The target is the N(2)-fixation sustaining protein CowN from Denitrovibrio acetiphilus.

Target sequence: MCNCKKNIKVDESYVSFKDIDCFENACLVIDNLLRILKEPKNTNAYWEKFIEKIPEAYYTRDSKKDPSEALLYLVCSCTSNIMELFEEIDDEEAIDAMSKCEQECC

Starting antibody Fv, with heavy (HC) and light (LC) chains each numbered sequentially: VH: QVQLVQSGAEVKKPGASVKVSCKASGYLFKMYLMEWVRQAPRQGLEWMGEIWVESGTTRLNQKFKDRVTMTRDTSTSTVYMELSSLRSEDTAVYYCARGIPSIPMEYWGQGTLVTVSS VL: DIVMTQTPLSLSVTPGQPASISCRSSQSLVDKVGFNLLYWYLHKPGQPPQLLIYEASRRESGVPDRFSGSGSGTDFTLKISRVEAEDVGVYYCMQGRELPFTFGGGTKVEIK

Co-folded model of the target and the binder:
């Protein structure tokens, strides 16, 4: 059963389904992460190293510049650390973004 | 504690070049894009381009592509914008501004007045 | 280039009264995931521009809740529920949907 084509469970006849775009899902996770890391209290040496690994393709929003899917790999290999931060901050939008990316693309 | 401190005002003649610096402090320099925006007298804001400071990769407004160069020095947390072949129409205040893709230009430098006159 | 049209060009407001600024884009500003890539900046005299609203309706940290953004697609509005003296300046909308990023012509807000 693939829930990757569904985003509302109440009445699917009124919700348009979008194809899974794993590059955009990963970008949304990083958007929320960077917004949170703008606050110095939320960052540390781990996140500083993480930021250095973010592919240029994220900043240009061009999936064609990430043919090896390095952005998605980065997000999926760090799911636990990312989710731990989002839950600690209690940021619902960020938690939802990470959950969606994990379920659909990881 | 976030600061973007730009170089001082400049007076240039037509045909010259100007290089404006923007020194960042108080934040993770590599986390952000740096944007450049200018405002001519009695005019609105005009986006000139951006640089991803980690790689030095730029995306430029095509209007300026042959005359603008953006560079950075990560060792000093400084970004540079150079505009060549100056014309009187290039008289403006030039701003650097940092951002992330979802929140562009969220913090701005104080601006640098460049006056081009004969 | 996406053309951004702001109205009115200027606005004179009695202190404590609401203000509304309209921004219209020549193309849809909706991205692939459904966000409206429309931004509002305030340029006060003697200060650099400051970000007020990102993604059409999201308030930047530190911006008072009397500022709100709304709209979608090509039609956007910035509202100030109760204008204060510190709100004087020129307001700009900006689209971040495609390069080059482009600004509206500005709306000057004054206290009368």
């Amino acid at each position: 059963m693939c829930n990757c084509k569904k985003n509302i469970k109440v009445d699917e006849s009124y919700v348009s389904f979008k194809d899974i775009d794993c590059f955009e899902n990963a970008c949304l996770v990083i958007d929320n992460l960077l917004r949170i890391l703008k606050e110095p209290k939320n960052t540390n040496a781990y996140w500083e190293k993480f930021i250095e690994k973010i592919p240029e393709a994220y900043y240009t929003r061009d999936s064609k510049k990430d043919p090896s899917e390095a952005l998605l790999y980065l997000v999926c290999s760090c799911t636990s650390n990312i989710m731990e931060l989002f839950e600690e901050i209690d940021d619902e939008e960020a938690i939802d973004a990470m959950s969606k990316c994990e379920q659909e693309c990881c | 504690q976030v600061q973007l401190v730009q170089s001082g005002a400049e007076v240039k003649k037509p045909g010259a070049s100007v290089k404006v610096s923007c020194k960042a402090s108080g934040y993770l320099f590599k986390m952000y894009l740096m944007e450049w925006v200018r405002q001519a007298p009695r005019q609105g804001l005009e986006w000139m381009g951006e640089i991803w400071v980690e790689s030095g990769t730029t995306r430029l407004n095509q209007k300026f592509k042959d005359r603008v160069t953006m560079t950075r020095d990560t060792s000093t947390s400084t970004v540079y914008m150079e505009l060549s072949s100056l014309r009187s129409e290039d008289t403006a205040v030039y701003y650097c501004a940092r951002g992330i893709p979802s929140i562009p230009m969220e913090y701005w430098g104080q601006g640098t007045l460049v006056t081009v006159s004969s | 280039d996406i053309v951004m049209t702001q109205t009115p060009l200027s606005l004179s407001v009695t202190p404590g009264q609401p203000a509304s600024i309209s921004c219209r884009s020549s193309q849809s500003l909706v991205d692939k995931v459904g966000f409206n890539l429309l931004y509002w900046y305030l340029h006060k005299p003697g200060q650099p521009p400051q970000l007020l609203i990102y993604e059409a309706s999201r308030r930047e940290s530190g911006v008072p809740d009397r500022f709100s953004g709304s709209g979608s697609g090509t039609d956007f509005t910035l509202k100030i529920s109760r204008v204060e003296a510190e709100d004087v300046g020129v307001y700009y909308c900006m689209q971040g949907r495609e390069l080059p990023f482009t600004f509206g012509g500005g709306t000057k807000v004054e206290i009368k």

All structures here are computer models, and the effects on binding are predicted from their interfaces rather than measured.

The first mutant, HC Tyr32Gln, is predicted to be severely damaging relative to the starting design. In CDR-H1, the tyrosine lies against Lys38 on a target helix, whereas the glutamine mutant cannot be placed reliably on the target. An aromatic ring offers a broad surface to the hydrocarbon stem of a lysine, which a flexible amide probably cannot match.

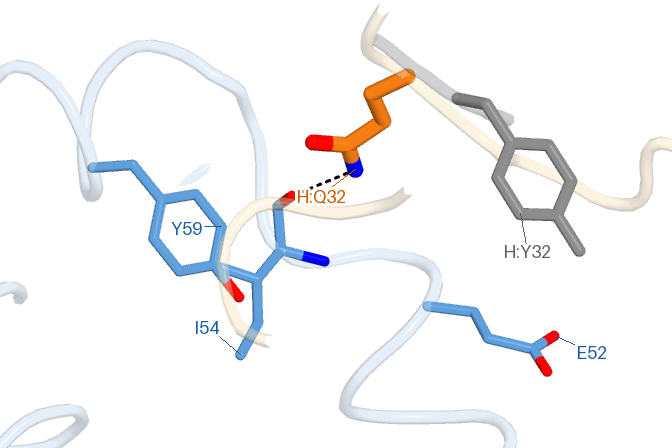
HC Tyr32Gln with the old binder overlaid on the new pose, showing the old side chain in gray, the new one in orange, and target Glu52, Ile54 and Tyr59 in blue. Only one of the repeated predictions is pictured each time, with dashes for its possible hydrogen bonds; the description keeps to bonds found in a majority of the models.

LC Val33Tyr, in CDR-L1, is also predicted to be highly damaging. Valine rests against target Glu24, and with tyrosine the binding geometry becomes uncertain. No dependable contacts remain to explain why the ring fares so poorly in this background.

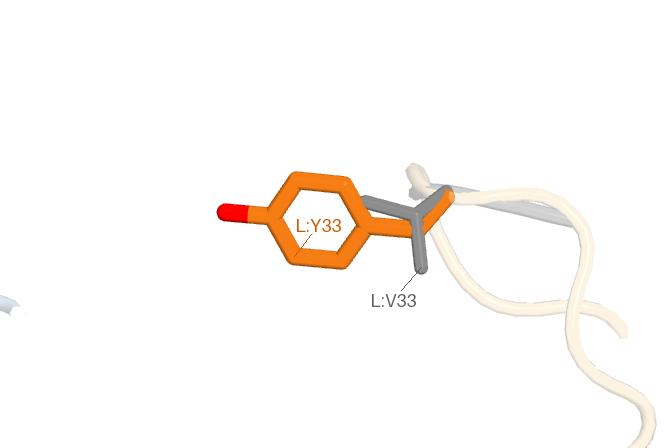
LC Val33Tyr with the old binder overlaid on the new pose and no target residue near enough to draw.

Combining HC Met31Gln with LC Glu60Tyr is predicted to be severely damaging. The CDR-H1 methionine nestles among target Leu34, Leu37, Lys38 and Ile51 while its backbone hydrogen-bonds to target Tyr59, and the CDR-L2 glutamate forms a salt bridge with target Lys38. The mutant has no reliable pose, which could reflect the loss of nonpolar packing, of the charge pair, or of both.

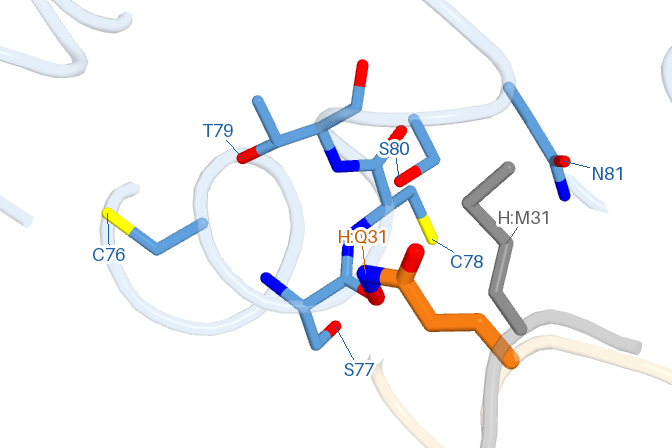
HC Met31Gln, overlaid in the new pose, with target residues Cys76 through Asn81.

The pair HC Ile100Trp and LC Val33Trp is predicted to be very damaging. The original side chains touch target Leu34 from CDR-H3 and target Glu24 from CDR-L1, respectively. With two bulky indoles in their place, the model finds no convincing complex. Crowding is plausible, but neither mutation can be singled out.

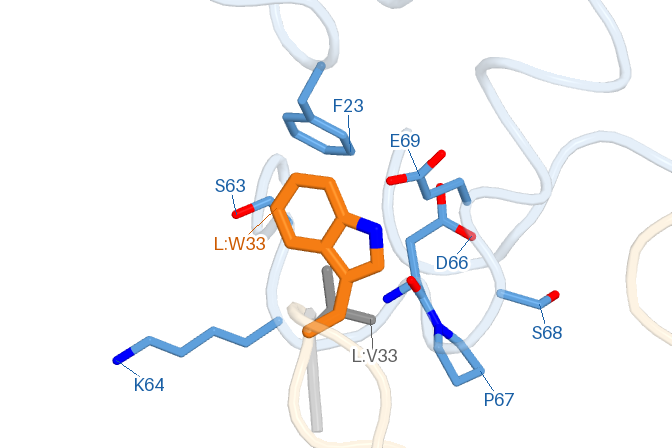
LC Val33Trp, overlaid in the new pose, with target residues including Phe23, Asp66 and Pro67.

HC Ser55His together with LC Phe101Arg is predicted to be damaging. In CDR-H2, serine grazes target Glu56, and histidine makes equally faint contact with target Glu52 and Ile54. Neither residue at LC 101, in CDR-L3, engages the target consistently. The cost may be indirect: although HC Trp52 gains a hydrogen bond, HC Met31 and HC Thr57 lose theirs, and HC Glu54 comes close to the similarly charged target Glu52.

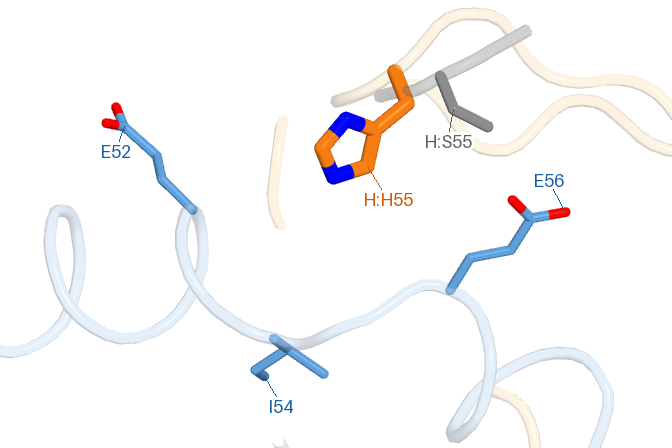
HC Ser55His with target Glu52, Ile54 and Glu56.

In CDR-H3, HC Pro101Leu is predicted to be severely damaging. Proline sits against the aromatic target residues Tyr58 and Tyr59, and the leucine mutant has no well-defined placement. Since leucine is also nonpolar, the compact shape of proline or its restraint on the loop probably matters.

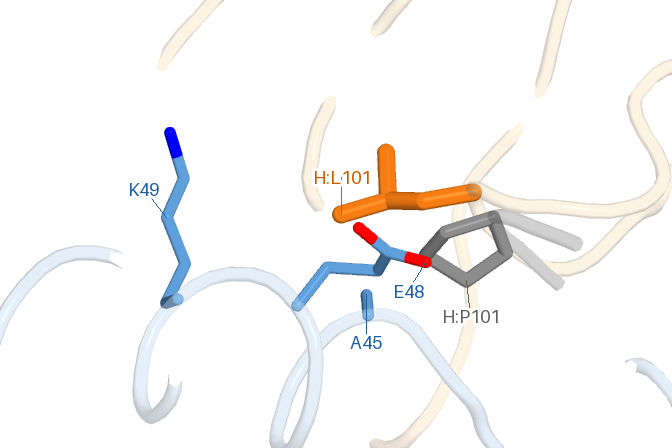
HC Pro101Leu, overlaid in the new pose, with target Ala45, Glu48 and Lys49.

The CDR-H2 mutant carrying HC Glu54Leu and HC Ser55His is predicted to be advantageous. Leucine packs against target Glu52, which the glutamate only brushed. Histidine makes fuller contact with target Glu56 than serine did and hydrogen-bonds to the backbone of target Ile54, in a loop, although HC Arg59 loses its hold on target Thr60. Removing a negative charge beside an acidic surface plausibly helps, but the mutations are not tested separately. This mutant replaces the starting design as the running best.

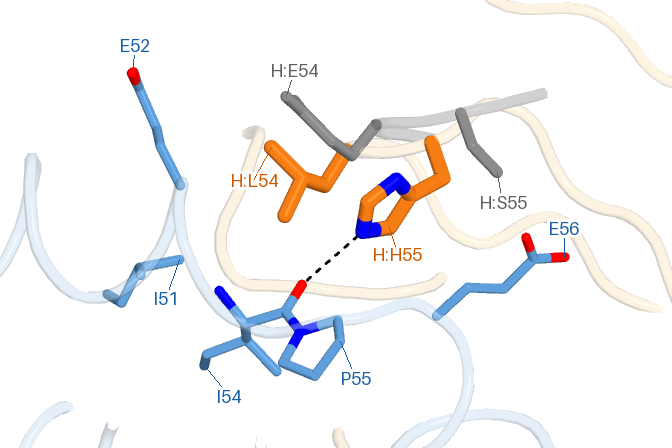
HC Glu54Leu and HC Ser55His with target Glu52, Ile54 and Glu56.

On this background, HC Leu54His is predicted to be tolerated, with no clear change. Histidine keeps the packing against target Glu52 and adds a hydrogen bond to its backbone. Gains here and at target Thr60 may be offset by losses that include the salt bridge from HC Lys30 to target Glu52. The running best keeps leucine.

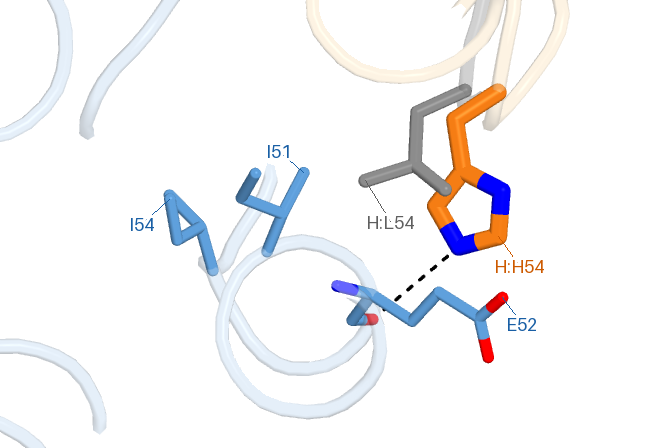
HC Leu54His with target Ile51, Glu52 and Ile54.

LC Lys32Asn is predicted to be strongly damaging. In the running best this CDR-L1 lysine only skims target Glu24, and asparagine actually makes closer contact, so local packing does not explain the result. Possible causes are the removal of positive charge near an acidic residue and the distant loss of hydrogen bonds from HC His55 and HC Thr57.

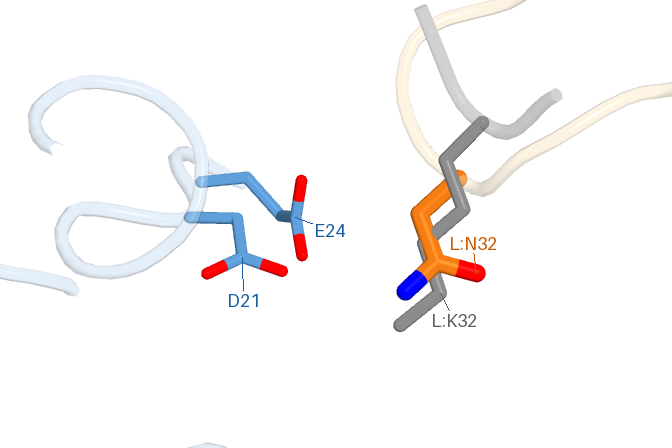
LC Lys32Asn with target Asp21 and Glu24.

HC Glu50Ala with HC Leu54Met is predicted to be tolerated, leaving the running best unchanged. HC position 50, in CDR-H2, makes no lasting target contact as either glutamate or alanine. Methionine lies against target Glu52 as leucine does, suggesting that the two nonpolar side chains serve alike. New contacts form with target Tyr59 and Thr60, but the HC Lys30 salt bridge is lost.

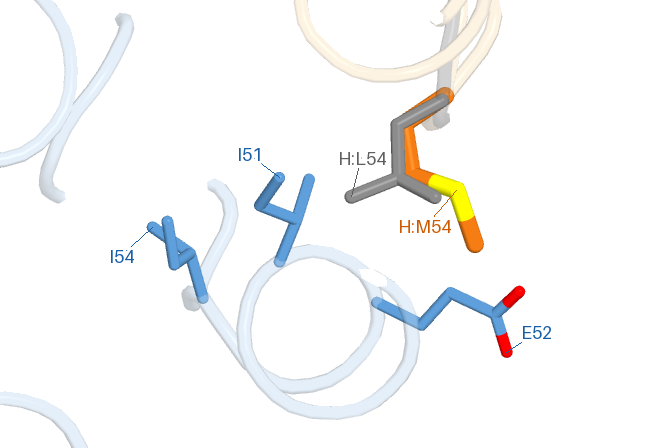
HC Leu54Met with target Ile51, Glu52 and Ile54.

HC Glu106Asp, in CDR-H3, is predicted to be slightly advantageous. Glutamate both packs against target Lys38 and forms a salt bridge with it, while aspartate, one methylene shorter, keeps only the bridge. The charge pair thus appears to be the useful part, though the contacts do not account for the small gain. Aspartate is carried forward in the running best.

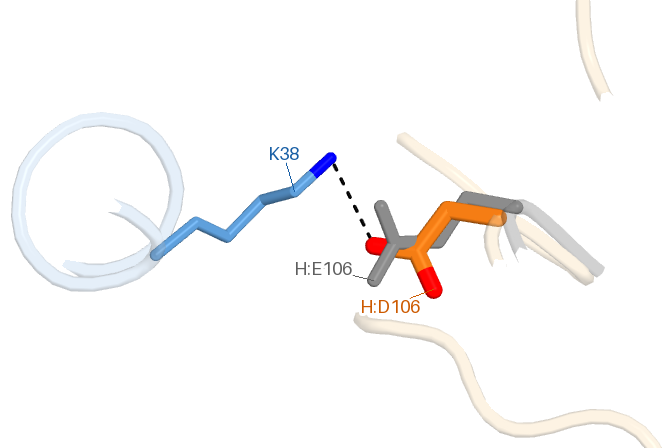
HC Glu106Asp with target Lys38.

HC His55Val is predicted to be tolerated, without benefit, and is not kept. Valine gives up the histidine's hydrogen bond to the target Ile54 backbone and its packing against target Glu56, while HC Arg59 regains its contacts with target Thr60. The histidine's interactions therefore seem replaceable, which hints that HC position 54 mattered more in the earlier gain.

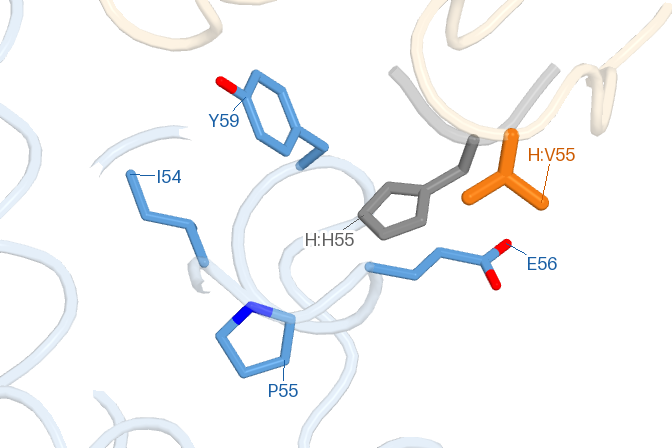
HC His55Val with target Ile54, Pro55, Glu56 and Tyr59.

The combination of HC Ile103Gln and LC Arg58Phe is predicted to be tolerated, about level with the running best. In CDR-H3, glutamine preserves the isoleucine's contact with target Arg35 and also reaches target Lys38, forming a hydrogen bond. In CDR-L2, phenylalanine forfeits a salt bridge to target Glu93 but removes a positive charge from beside target Arg35. These effects may roughly cancel, and neither mutation is retained.

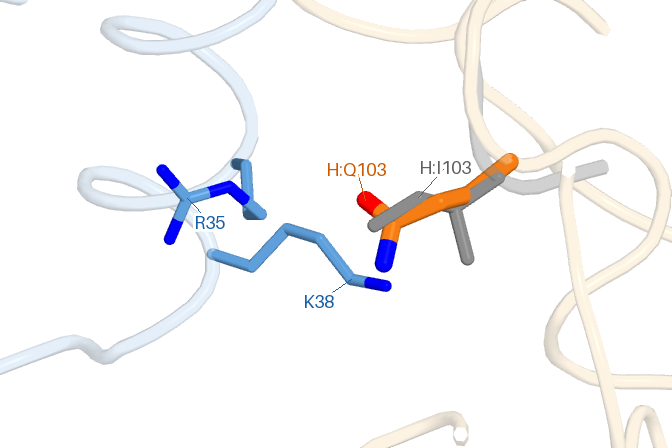
HC Ile103Gln with target Arg35 and Lys38.

Introducing HC Met31Glu and HC Tyr32Glu is predicted to be severely damaging. The original residues together cover target Leu34, Leu37, Lys38 and Ile51, and without them no trustworthy complex emerges. Although the target lysine could pair with a glutamate, burying carboxylates against its nonpolar neighbours probably costs much more than such a pair returns.

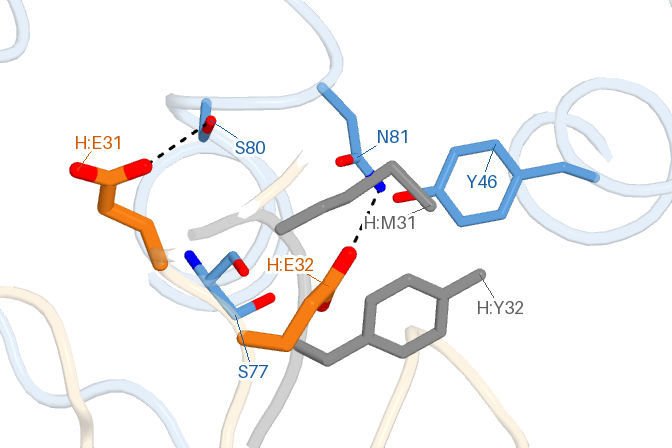
HC Met31Glu and HC Tyr32Glu, overlaid in the new pose, with target Tyr46, Ser77, Ser80 and Asn81.

HC Leu33Thr with HC Thr57His is predicted to be tolerated, making little difference. The new CDR-H1 threonine touches target Tyr59 as leucine did, and the CDR-H2 histidine reproduces both the packing and the hydrogen bond at target Glu56. Each replacement appears to do its predecessor's job, and the running best stands.

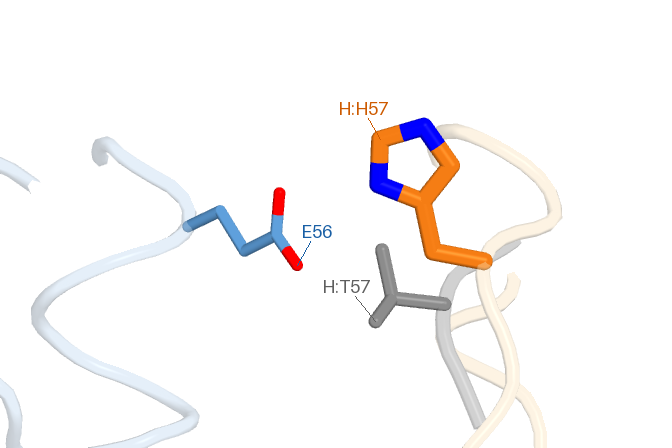
HC Thr57His with target Glu56.

The mutant bearing HC Lys30Arg and HC Leu54Arg is predicted to be advantageous. In CDR-H1, Arg30 maintains the lysine's packing and salt bridge with target Glu52. Where leucine offered only packing, HC Arg54 adds its own salt bridge to that glutamate and hydrogen-bonds to the backbone of target Ile51, Glu52 and Ile54. A guanidinium group suits such a cluster of carboxylate and carbonyl oxygens, and this may outweigh the accompanying loss of the HC His55 contacts. The gain belongs to the pair, and both arginines enter the running best.

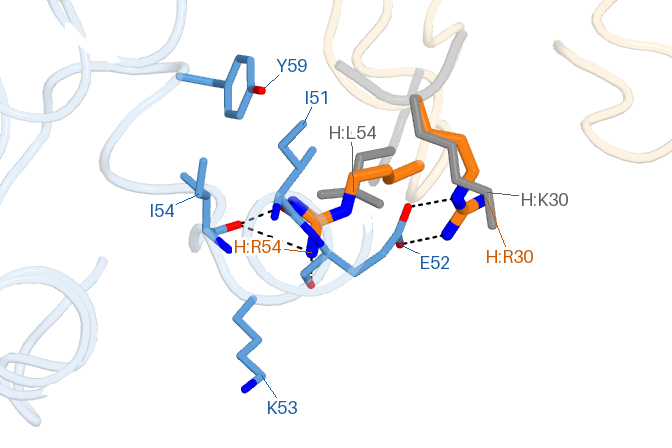
HC Lys30Arg and HC Leu54Arg with target Ile51, Glu52, Lys53, Ile54 and Tyr59.

LC Val33Tyr with LC Phe35Tyr is predicted to be tolerated, with no net gain, and is not adopted. Whereas valine touches only target Glu24, LC Tyr33 also lies against target Asn25 and Leu28 and hydrogen-bonds to target Asn25 and the Asp21 backbone. LC Tyr35 keeps the ring contact with target Leu28 and adds a hydrogen bond to target Glu93, while some CDR-H1 packing is lost. Val33Tyr alone was highly damaging in the starting model, so its effect seems to depend on the neighbouring tyrosine, the altered HC, or both.

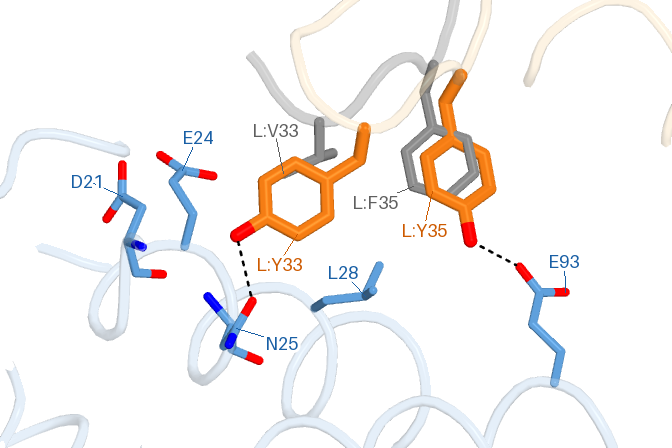
LC Val33Tyr and LC Phe35Tyr with target Asp21, Glu24, Asn25, Leu28 and Glu93.

The best design overall differs from the start by HC Lys30Arg, Glu54Arg, Ser55His and Glu106Asp, with the LC unchanged. It is predicted to be far better than the starting design, and its interface is modelled with confidence.

Final sequence: VH: QVQLVQSGAEVKKPGASVKVSCKASGYLFRMYLMEWVRQAPRQGLEWMGEIWVRHGTTRLNQKFKDRVTMTRDTSTSTVYMELSSLRSEDTAVYYCARGIPSIPMDYWGQGTLVTVSS VL: DIVMTQTPLSLSVTPGQPASISCRSSQSLVDKVGFNLLYWYLHKPGQPPQLLIYEASRRESGVPDRFSGSGSGTDFTLKISRVEAEDVGVYYCMQGRELPFTFGGGTKVEIK

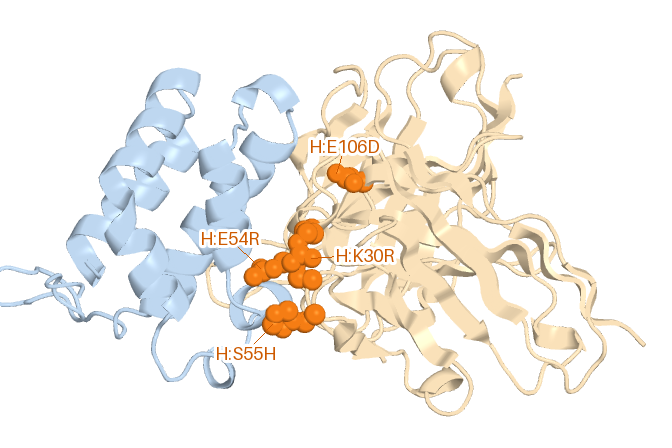
The final complex, with the target in pale blue, the binder in pale orange and the side chains that differ from the start as orange spheres.

Against CowN, the predictions favor a closely fitted, largely nonpolar core on the target helices. HC Met31 covers the patch around target Leu34, Leu37 and Ile51, with HC Ile100 alongside. HC Tyr32 lays a ring against target Lys38, and the compact HC Pro101 meets target Tyr58 and Tyr59, sharing the latter with HC Trp52. Around this core they favor complementary charges: arginines at HC 30 and 54 for target Glu52 and the nearby backbone, acidic residues at HC 106 and LC 60 for target Lys38, and lysine at LC 32 near target Glu24. Aspartate has a slight edge at HC 106, while HC 33, 55, 57 and 103 accept the alternatives tried in the improved backgrounds.

The models disfavor mutants that put glutamine or glutamate at HC 31 or 32, leucine at HC 101, or asparagine at LC 32, and they suggest avoiding an acid at HC 54. Large aromatics at HC 100 or LC 33 are a risk, although the former is tested only in combination and the latter depends on context. Extra hydrogen bonds alone do not ensure better predicted binding, since a gain in one loop often comes with a loss in another.